# Fitting a helical minibinder to polynucleotide kinase

The site considered here on polynucleotide kinase is built from helices and loops that place aromatic and aliphatic side chains close to charged ones. A binder has to cover the nonpolar surface while leaving each nearby charge with either water or a suitable partner, and it has to do both from a single backbone position.

The target sequence is: MREVYIFDIDGCVMSPIFPDFNNNESREKVVGDAVHNGNGIKLFPDFVKYYKKYCTQAESIFFITGRKRSEFGKLTNKHLLPLVNIKKFSVIYYPEAKPHKIRKYFNWKAKKIKAIIKSTTNKKDINIAKKVNYIFNIFDDLNDYFLKIRRYKDKQDVQIRLTLIEDENSWNQFLQ

The starting minibinder, 63 residues long, is: SLRETESYFEYQFFELEVRFIKAMRRASPEERPEARREYRRRRRALERFARDTMRALRERERR

This is the structural model for those sequences.
Amino acid sequence: MREVYIFDIDGCVMSPIFPDFNNNESREKVVGDAVHNGNGIKLFPDFVKYYKKYCTQAESIFFITGRKRSEFGKLTNKHLLPLVNIKKFSVIYYPEAKPHKIRKYFNWKAKKIKAIIKSTTNKKDINIAKKVNYIFNIFDDLNDYFLKIRRYKDKQDVQIRLTLIEDENSWNQFLQ
Amino acid sequence: SLRETESYFEYQFFELEVRFIKAMRRASPEERPEARREYRRRRRALERFARDTMRALRERERR
């Protein structure tokens, strides 16, 4: 049994990054702090514990984000840096040309998750001539696309676990 | 840069809308009016903040 992990970023594994509207500094400085250091926002500690506990043996790990690489690539690398030495991962960014519209975002995310499932399950290991069973563990703070993934699951012989993350405390349930 | 800052605010407005959708889905009927007020307050604050930031950046780049 091989496990694949797929995580959203903002709202799921860390708090979203907003400008500090109560800061009396110049607007340029407040935006600069958000862009360069994310206002000091870090991964949820219990998510990092989850990653250490469950993801070290993963077949593959993906972060799928509404962030665009051109604006957030450096900051995203900084945010995910604590995970690199635990287990390597891939980051899938929202396309540069695509507008940030809710319906387009959810359709894009569902499409990317289905592509991961399809490419993973069509993969052949030439050293092992037997069927490999996969579990896809998908975590997001938004469940609007989950039905599209469930309908896809019904057409494919794979295990898919969909978990809605309500807040940072949701991760604690897996650490008991 | 000016372009990066525009993209940053576009994403911030998107994230604010996402949080509002999440809040409305979780809210009871009694809680929905407050969720709407909080969203409007935060959106207006972000609009003012973005406008001021973009204006200052455009002025600096003209020099």

All structures and binding outcomes below come from computational prediction, and none has been measured. Every mutation is in the binder, and each variant is made from the best design so far and compared with it. At the outset that is the starting design, which the modelling cannot place on the target with confidence.

## Along the binder's first helix

The variant R26->S is predicted to bind about as well as the starting design. It exchanges a long, positively charged side chain for a small hydroxyl-bearing one, which makes no consistent contact with the target. The mutation is not kept.

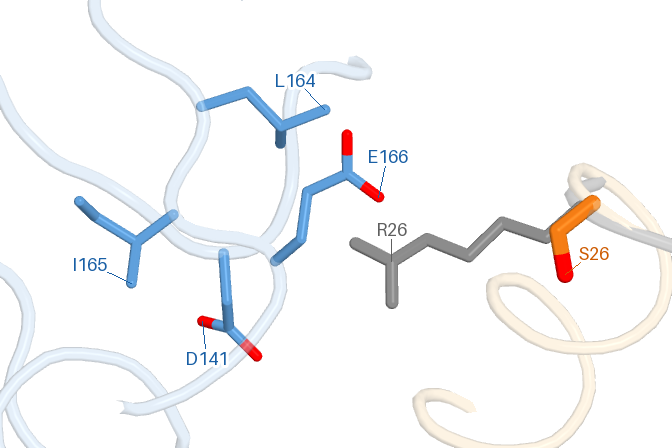
R26->S near target D141, L164, I165 and E166, with the old side chain in gray, the new one in orange and target residues in blue. Dashes in these pictures mark polar contacts in a single prediction; some don't hold up in repeat predictions, and the text doesn't count them.

With V18->W, predicted binding is worse. Tryptophan needs much more room than valine, so crowding is possible, but neither design has a reliable pose in which to check this. V18 stays.

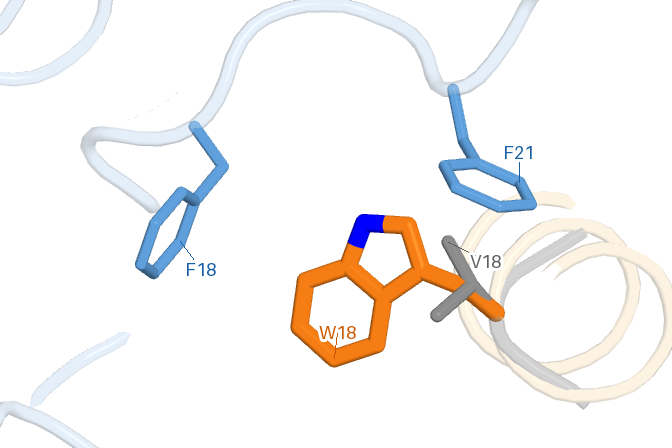
V18->W with target F18 and F21, the old binder laid onto the new pose.

T5->S leaves predicted binding essentially unchanged. It removes a methyl group near the start of the helix, and the serine finds no regular partner on the target. T5 is retained.

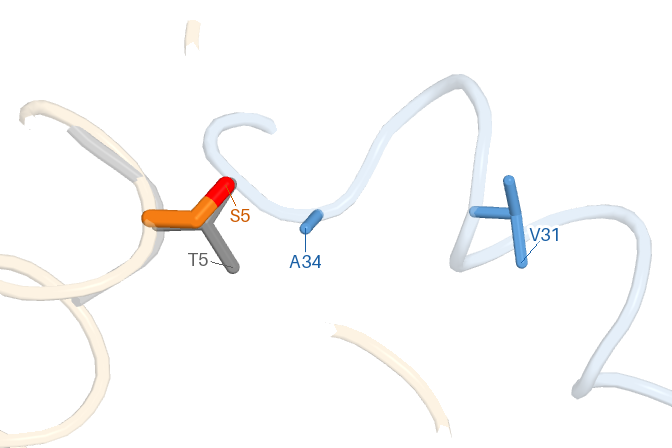
T5->S with target V31 and A34.

Together, F14->Q and R25->H are predicted to bind worse. One replaces an aromatic ring with a polar amide, and the other replaces a dependable positive charge with a shorter, mostly neutral ring. The placement remains uncertain and the two effects cannot be separated. Both are discarded.

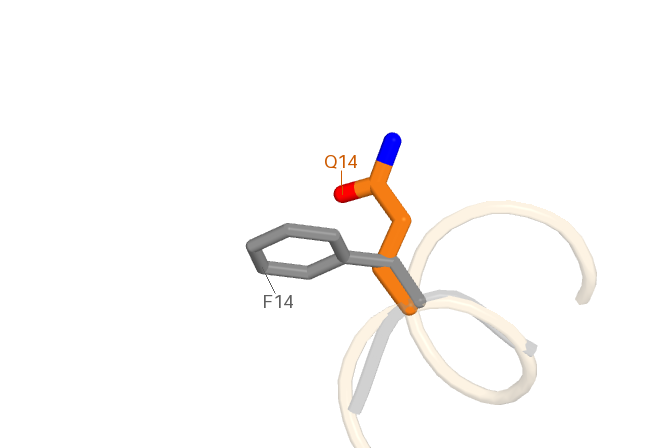
F14->Q, the old binder laid onto the new pose, with no target residue close enough to be drawn.

The single mutation F14->M is also predicted to bind worse and is dropped. Methionine is nonpolar but lacks the flat, rigid face of phenylalanine. The result hints that hydrophobicity alone is insufficient here, although there are no trustworthy contacts to explain it.

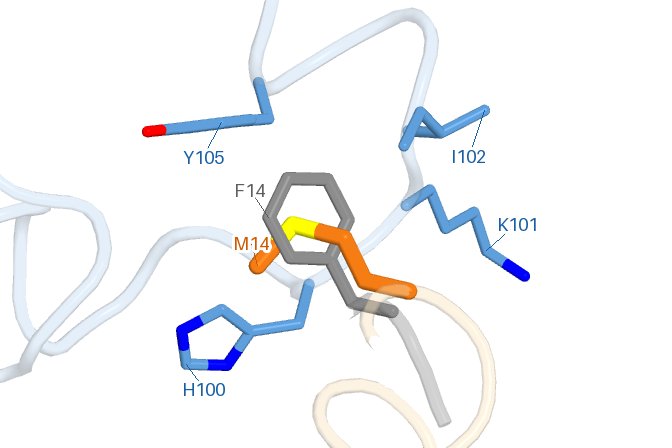
F14->M with target H100, K101, I102 and Y105.

## Binder positions 7 to 15

The variant combining S7->R and Y11->F is predicted to bind better, and it has a defined pose. Binder R7 lies against target E71 and forms salt bridges with it and with target E96. Binder F11 packs against target F18 and H100.

Arginine can reach carboxylates that serine cannot, and removing the tyrosine hydroxyl makes a ring less costly to bury. Either or both could account for the gain. This variant becomes the best design so far.

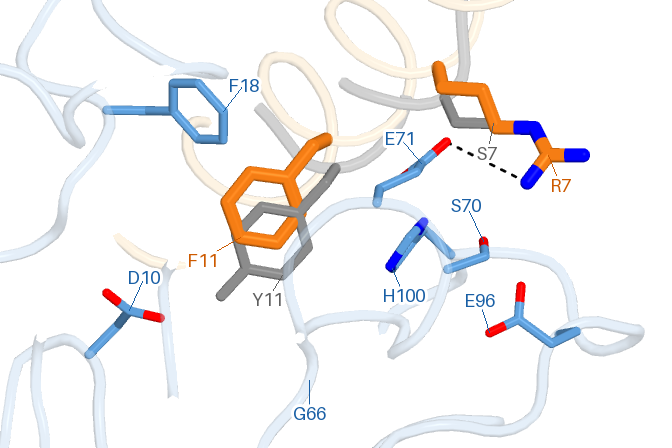
S7->R and Y11->F with target D10, F18, G66, S70, E71, E96 and H100.

Adding Q12->V and E15->Q improves predicted binding again. Both original side chains rest on target F18. Binder V12 keeps that contact and adds target P19, while binder Q15 stays on the ring without carrying a charge. Elsewhere, binder Y8 gains contact with target P19 and F72, and binder E17 with target I102, although binder I21 leaves target F106.

A loop presenting phenylalanine and proline plausibly prefers these less polar neighbors, but the individual contributions are unknown. Both mutations are carried forward.

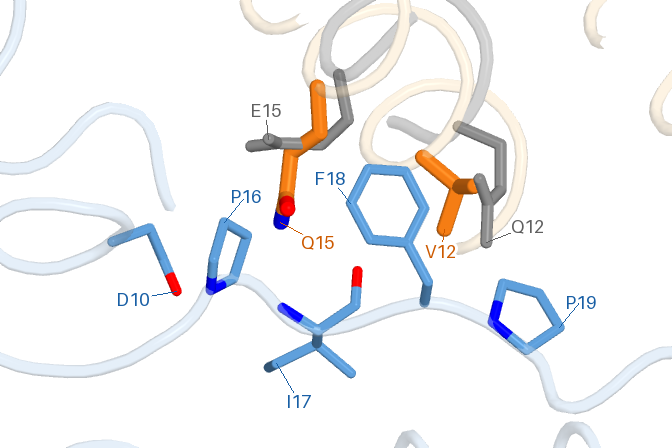
Q12->V and E15->Q with target D10, P16, I17, F18 and P19.

F11->M is predicted to bind worse. In the best design so far, binder F11 sits among target G66, R67, F72 and H100. Methionine retains H100 and touches target F18, but loses the others, and the whole binder shifts. New contacts appear, such as binder V12 with target F21, while binder R7 stops packing on target E71 and binder Y8 leaves target P19 and A34.

The rigid ring therefore seems to help set the position of the helix, a job that a flexible chain does less well. F11 stays.

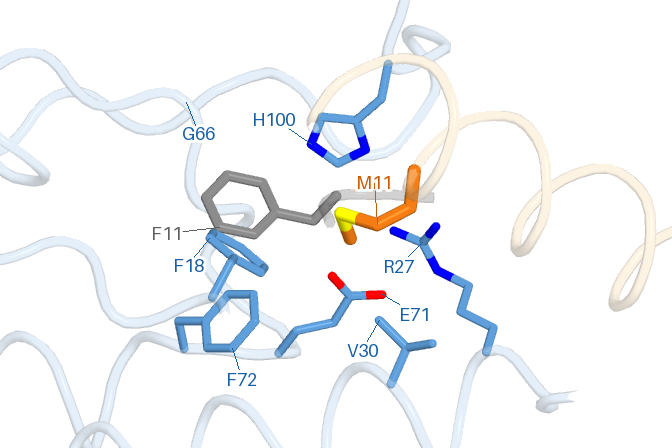
F11->M with target F18, R27, V30, G66, E71, F72 and H100.

## The second helix and the aromatic face of the first

The mutation T53->S, in the second helix, worsens predicted binding. Threonine packs against target R27, whereas serine makes no lasting contact. Binder F49 and D52 also lose their packing against that arginine, and binder V12 loses target P19.

An arginine has a nonpolar stem beneath its charged tip, and the threonine methyl group may help hold it against neighboring binder residues. T53 is kept.

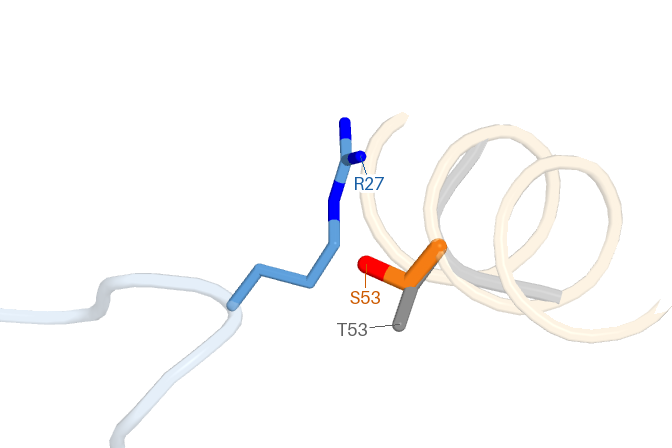
T53->S with target R27, the old binder laid onto the new pose.

F14->L with L57->V is predicted to bind far worse. Before the change, binder F14 packs among target H100, I102 and Y105, while binder L57 only grazes target E28. Afterward the binder has no dependable placement. The more extensive contacts of F14 make its loss the likelier cause, but valine also favors helices less than leucine does and may contribute. Neither mutation is retained.

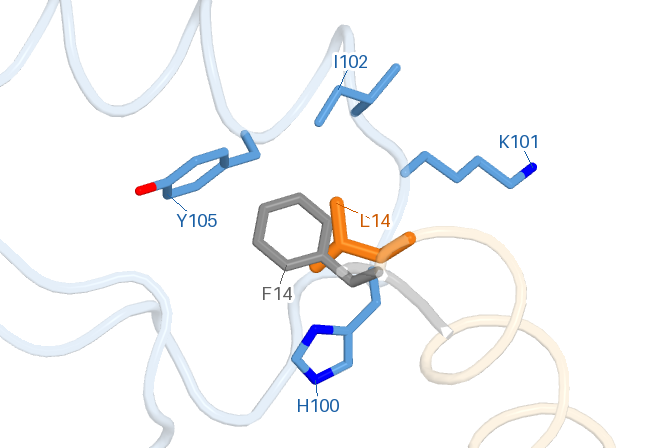
F14->L with target H100, K101, I102 and Y105.

Pairing F11->M with F14->Y likewise gives far worse predicted binding. Both phenylalanines adjoin target H100, with binder F11 extending toward target F72 and binder F14 toward target I102 and Y105. Replacing both leaves the pose unresolved.

F11->M alone, made from the same design, has a milder effect and still gives a pose, so the tyrosine appears to add to the damage. Its hydroxyl may be hard to accommodate, at least once the neighboring ring is gone. Both phenylalanines stay.

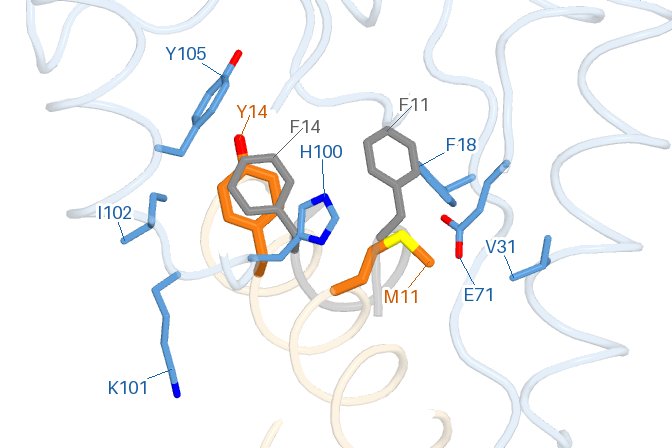
F11->M and F14->Y with target F18, V31, E71, H100, K101, I102 and Y105.

## Binder positions 17 to 21 and their neighbors

The variant V18->A is predicted to bind better. Valine packs on target L142, whereas alanine only brushes L142 and target I102. Binder K22 moves off target L142 to pack on target E166 and hydrogen-bond to its backbone, and binder R7 loses its packing on target E71.

A smaller side chain may let the helix settle more comfortably, and alanine is also a better helix former than valine. Both ideas are consistent with the poorer prediction for tryptophan at this position. A18 is carried forward.

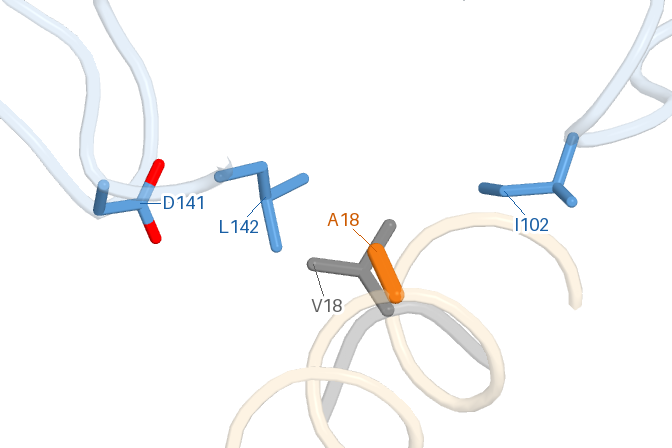
V18->A with target I102, D141 and L142.

The charge reversal R19->E also improves predicted binding. Both side chains pack on target F18, but glutamate brings a negative charge close to target D141, which would ordinarily be unfavorable. The local contacts do not explain the gain.

Changes elsewhere may contribute. Binder R7 trades a hydrogen bond with target S70 for a salt bridge with target E71, binder I21 regains target F106, and binder K22 returns from target E166 to L142. The variant becomes the best design so far.

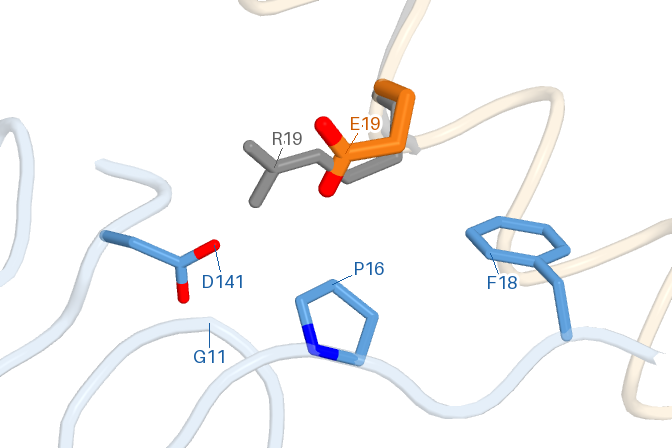
R19->E with target G11, P16, F18 and D141.

Predicted binding is about the same after E17->D. Glutamate lies against target I102, while aspartate, shorter by a methylene group, has no stable contact. That packing seems to matter little, and E17 remains.

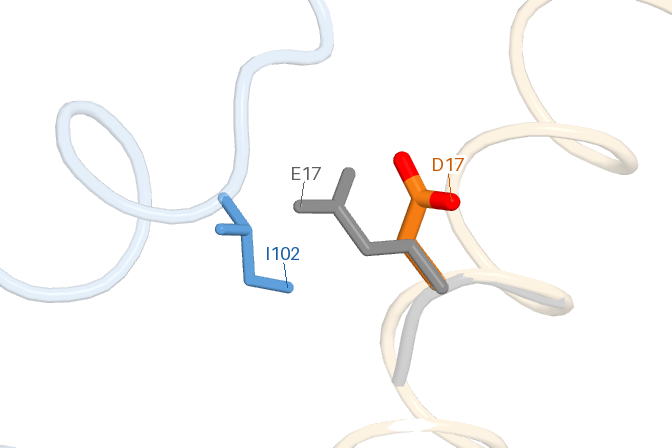
E17->D with target I102.

The combination of R7->K and I21->D is predicted to bind worse. Lysine still packs on target E71 but lacks the salt bridge that arginine makes. Binder I21 covers a nonpolar patch of target I102, F106 and L142, and aspartate gives this up while placing its charge near the like-charged target D144. Each change offers a credible reason for the decline, and both are discarded.

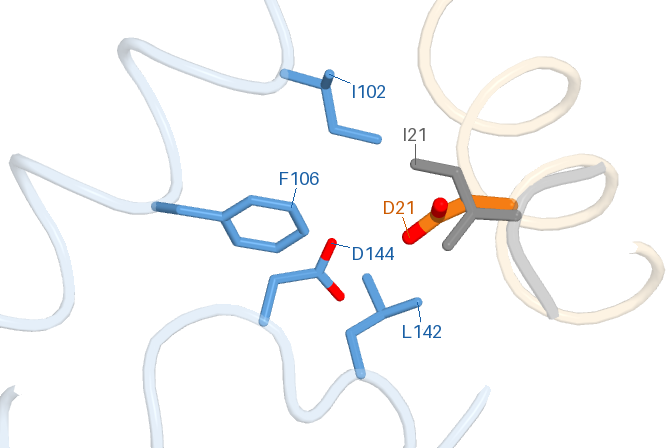
I21->D with target I102, F106, L142 and D144.

## The ends of the first helix and the face of the second

R26->H together with T53->E is predicted to bind worse. Binder R26 forms a salt bridge with target E166 and a hydrogen bond to its backbone. Histidine still hydrogen-bonds to that residue but loses the charge pairing. At binder position 53, glutamate gives up the packing on target R27 and only skims target E28 and V31. Binder F49 also loses target F21.

As with serine, replacing T53 removes its contact with the target arginine, though here the change at position 26 may share responsibility. R26 mattered little in the starting design, but that design had no settled pose. Both original residues stay.

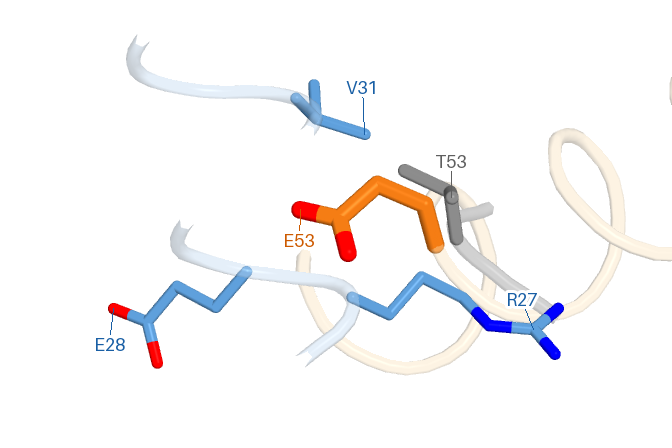
T53->E with target R27, E28 and V31.

With F49->T, the binder is again predicted to bind worse. The phenylalanine spans target P19, F21, R27, V30 and V31, and threonine reaches only R27. The first helix adjusts too: binder F9 moves from target V31 to V30, binder F11 exchanges target G66 for I17, and binder Q15 loses its hydrogen bond to the backbone of target I17. A small polar residue appears unable to cover this broad, mostly nonpolar surface, so F49 is retained.

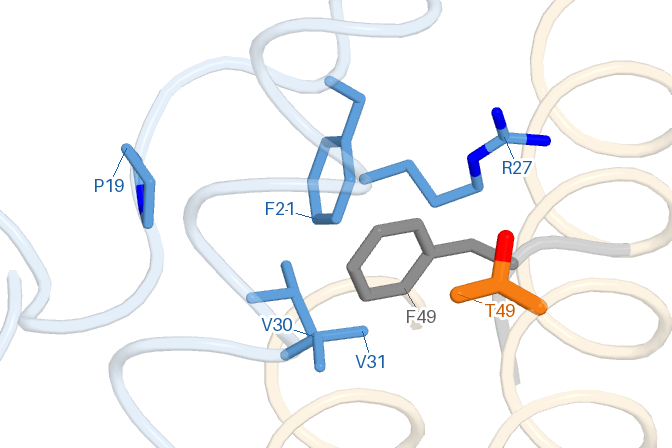
F49->T with target P19, F21, R27, V30 and V31.

E4->Q makes no appreciable difference to predicted binding. Either side chain makes only glancing contact with target E71, and binder R7 gains a hydrogen bond to target S70. Removing a negative charge near a glutamate might be expected to help, but this position is probably too peripheral. The mutation is not kept.

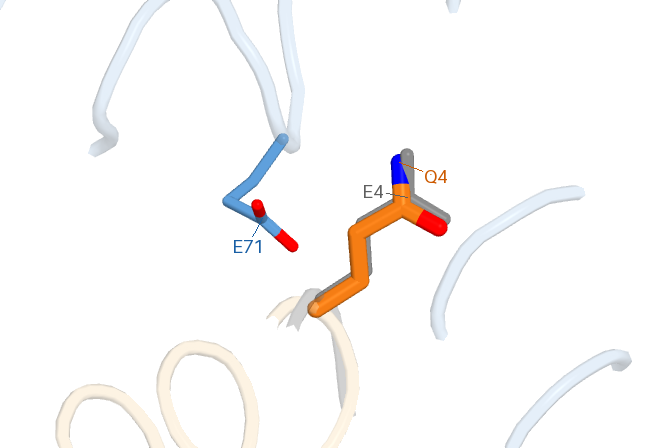
E4->Q with target E71.

## The assembled interface

The best design overall carries S7->R, Y11->F, Q12->V, E15->Q, V18->A and R19->E. It is predicted to bind far better than the starting design, and its interface is modelled with confidence.

Its sequence is: SLRETERYFEFVFFQLEAEFIKAMRRASPEERPEARREYRRRRRALERFARDTMRALRERERR

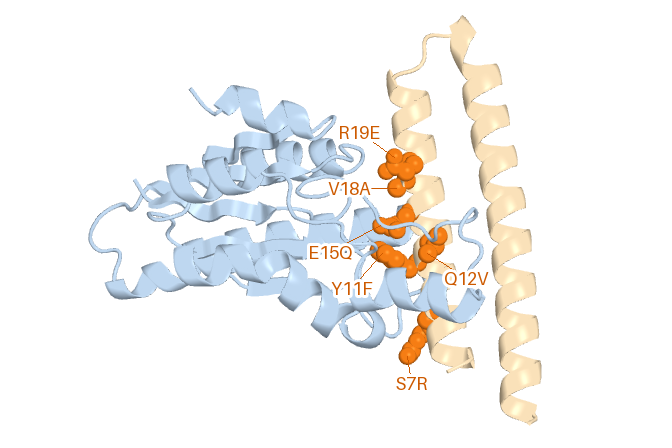
The whole final complex, with the target in pale blue, the binder in pale orange and the side chains that differ from the start as orange spheres.

The predictions favor an aromatic core, with binder F11 against target G66, R67, F72 and H100, binder F14 against target H100, I102 and Y105, and binder F49 over the patch around target F21 and V30. Flexible or polar substitutes fare worse, though most replacements of F14 come with a second mutation. Binder Y8 extends this core across target V31, A34, V35 and F72, but is never varied.

Around the core, the predictions favor nonpolar V12 and neutral Q15 beside target F18, a small alanine at binder position 18, and threonine at binder position 53 against target R27. They also support a hydrophobic residue at binder position 21 and arginines at positions 7 and 26 facing target E71 and E166, although that evidence comes from paired mutations. Further modelled salt bridges join binder K22, R25, D52 and R60 to target D141, E166, R27 and E28, respectively. Glutamate is preferred to arginine at binder position 19, for reasons that remain unclear.

The changes to avoid, according to these predictions, are removing the central phenylalanine rings, adding bulk at binder position 18, trimming T53 and placing an acid on the nonpolar patch beside target D144.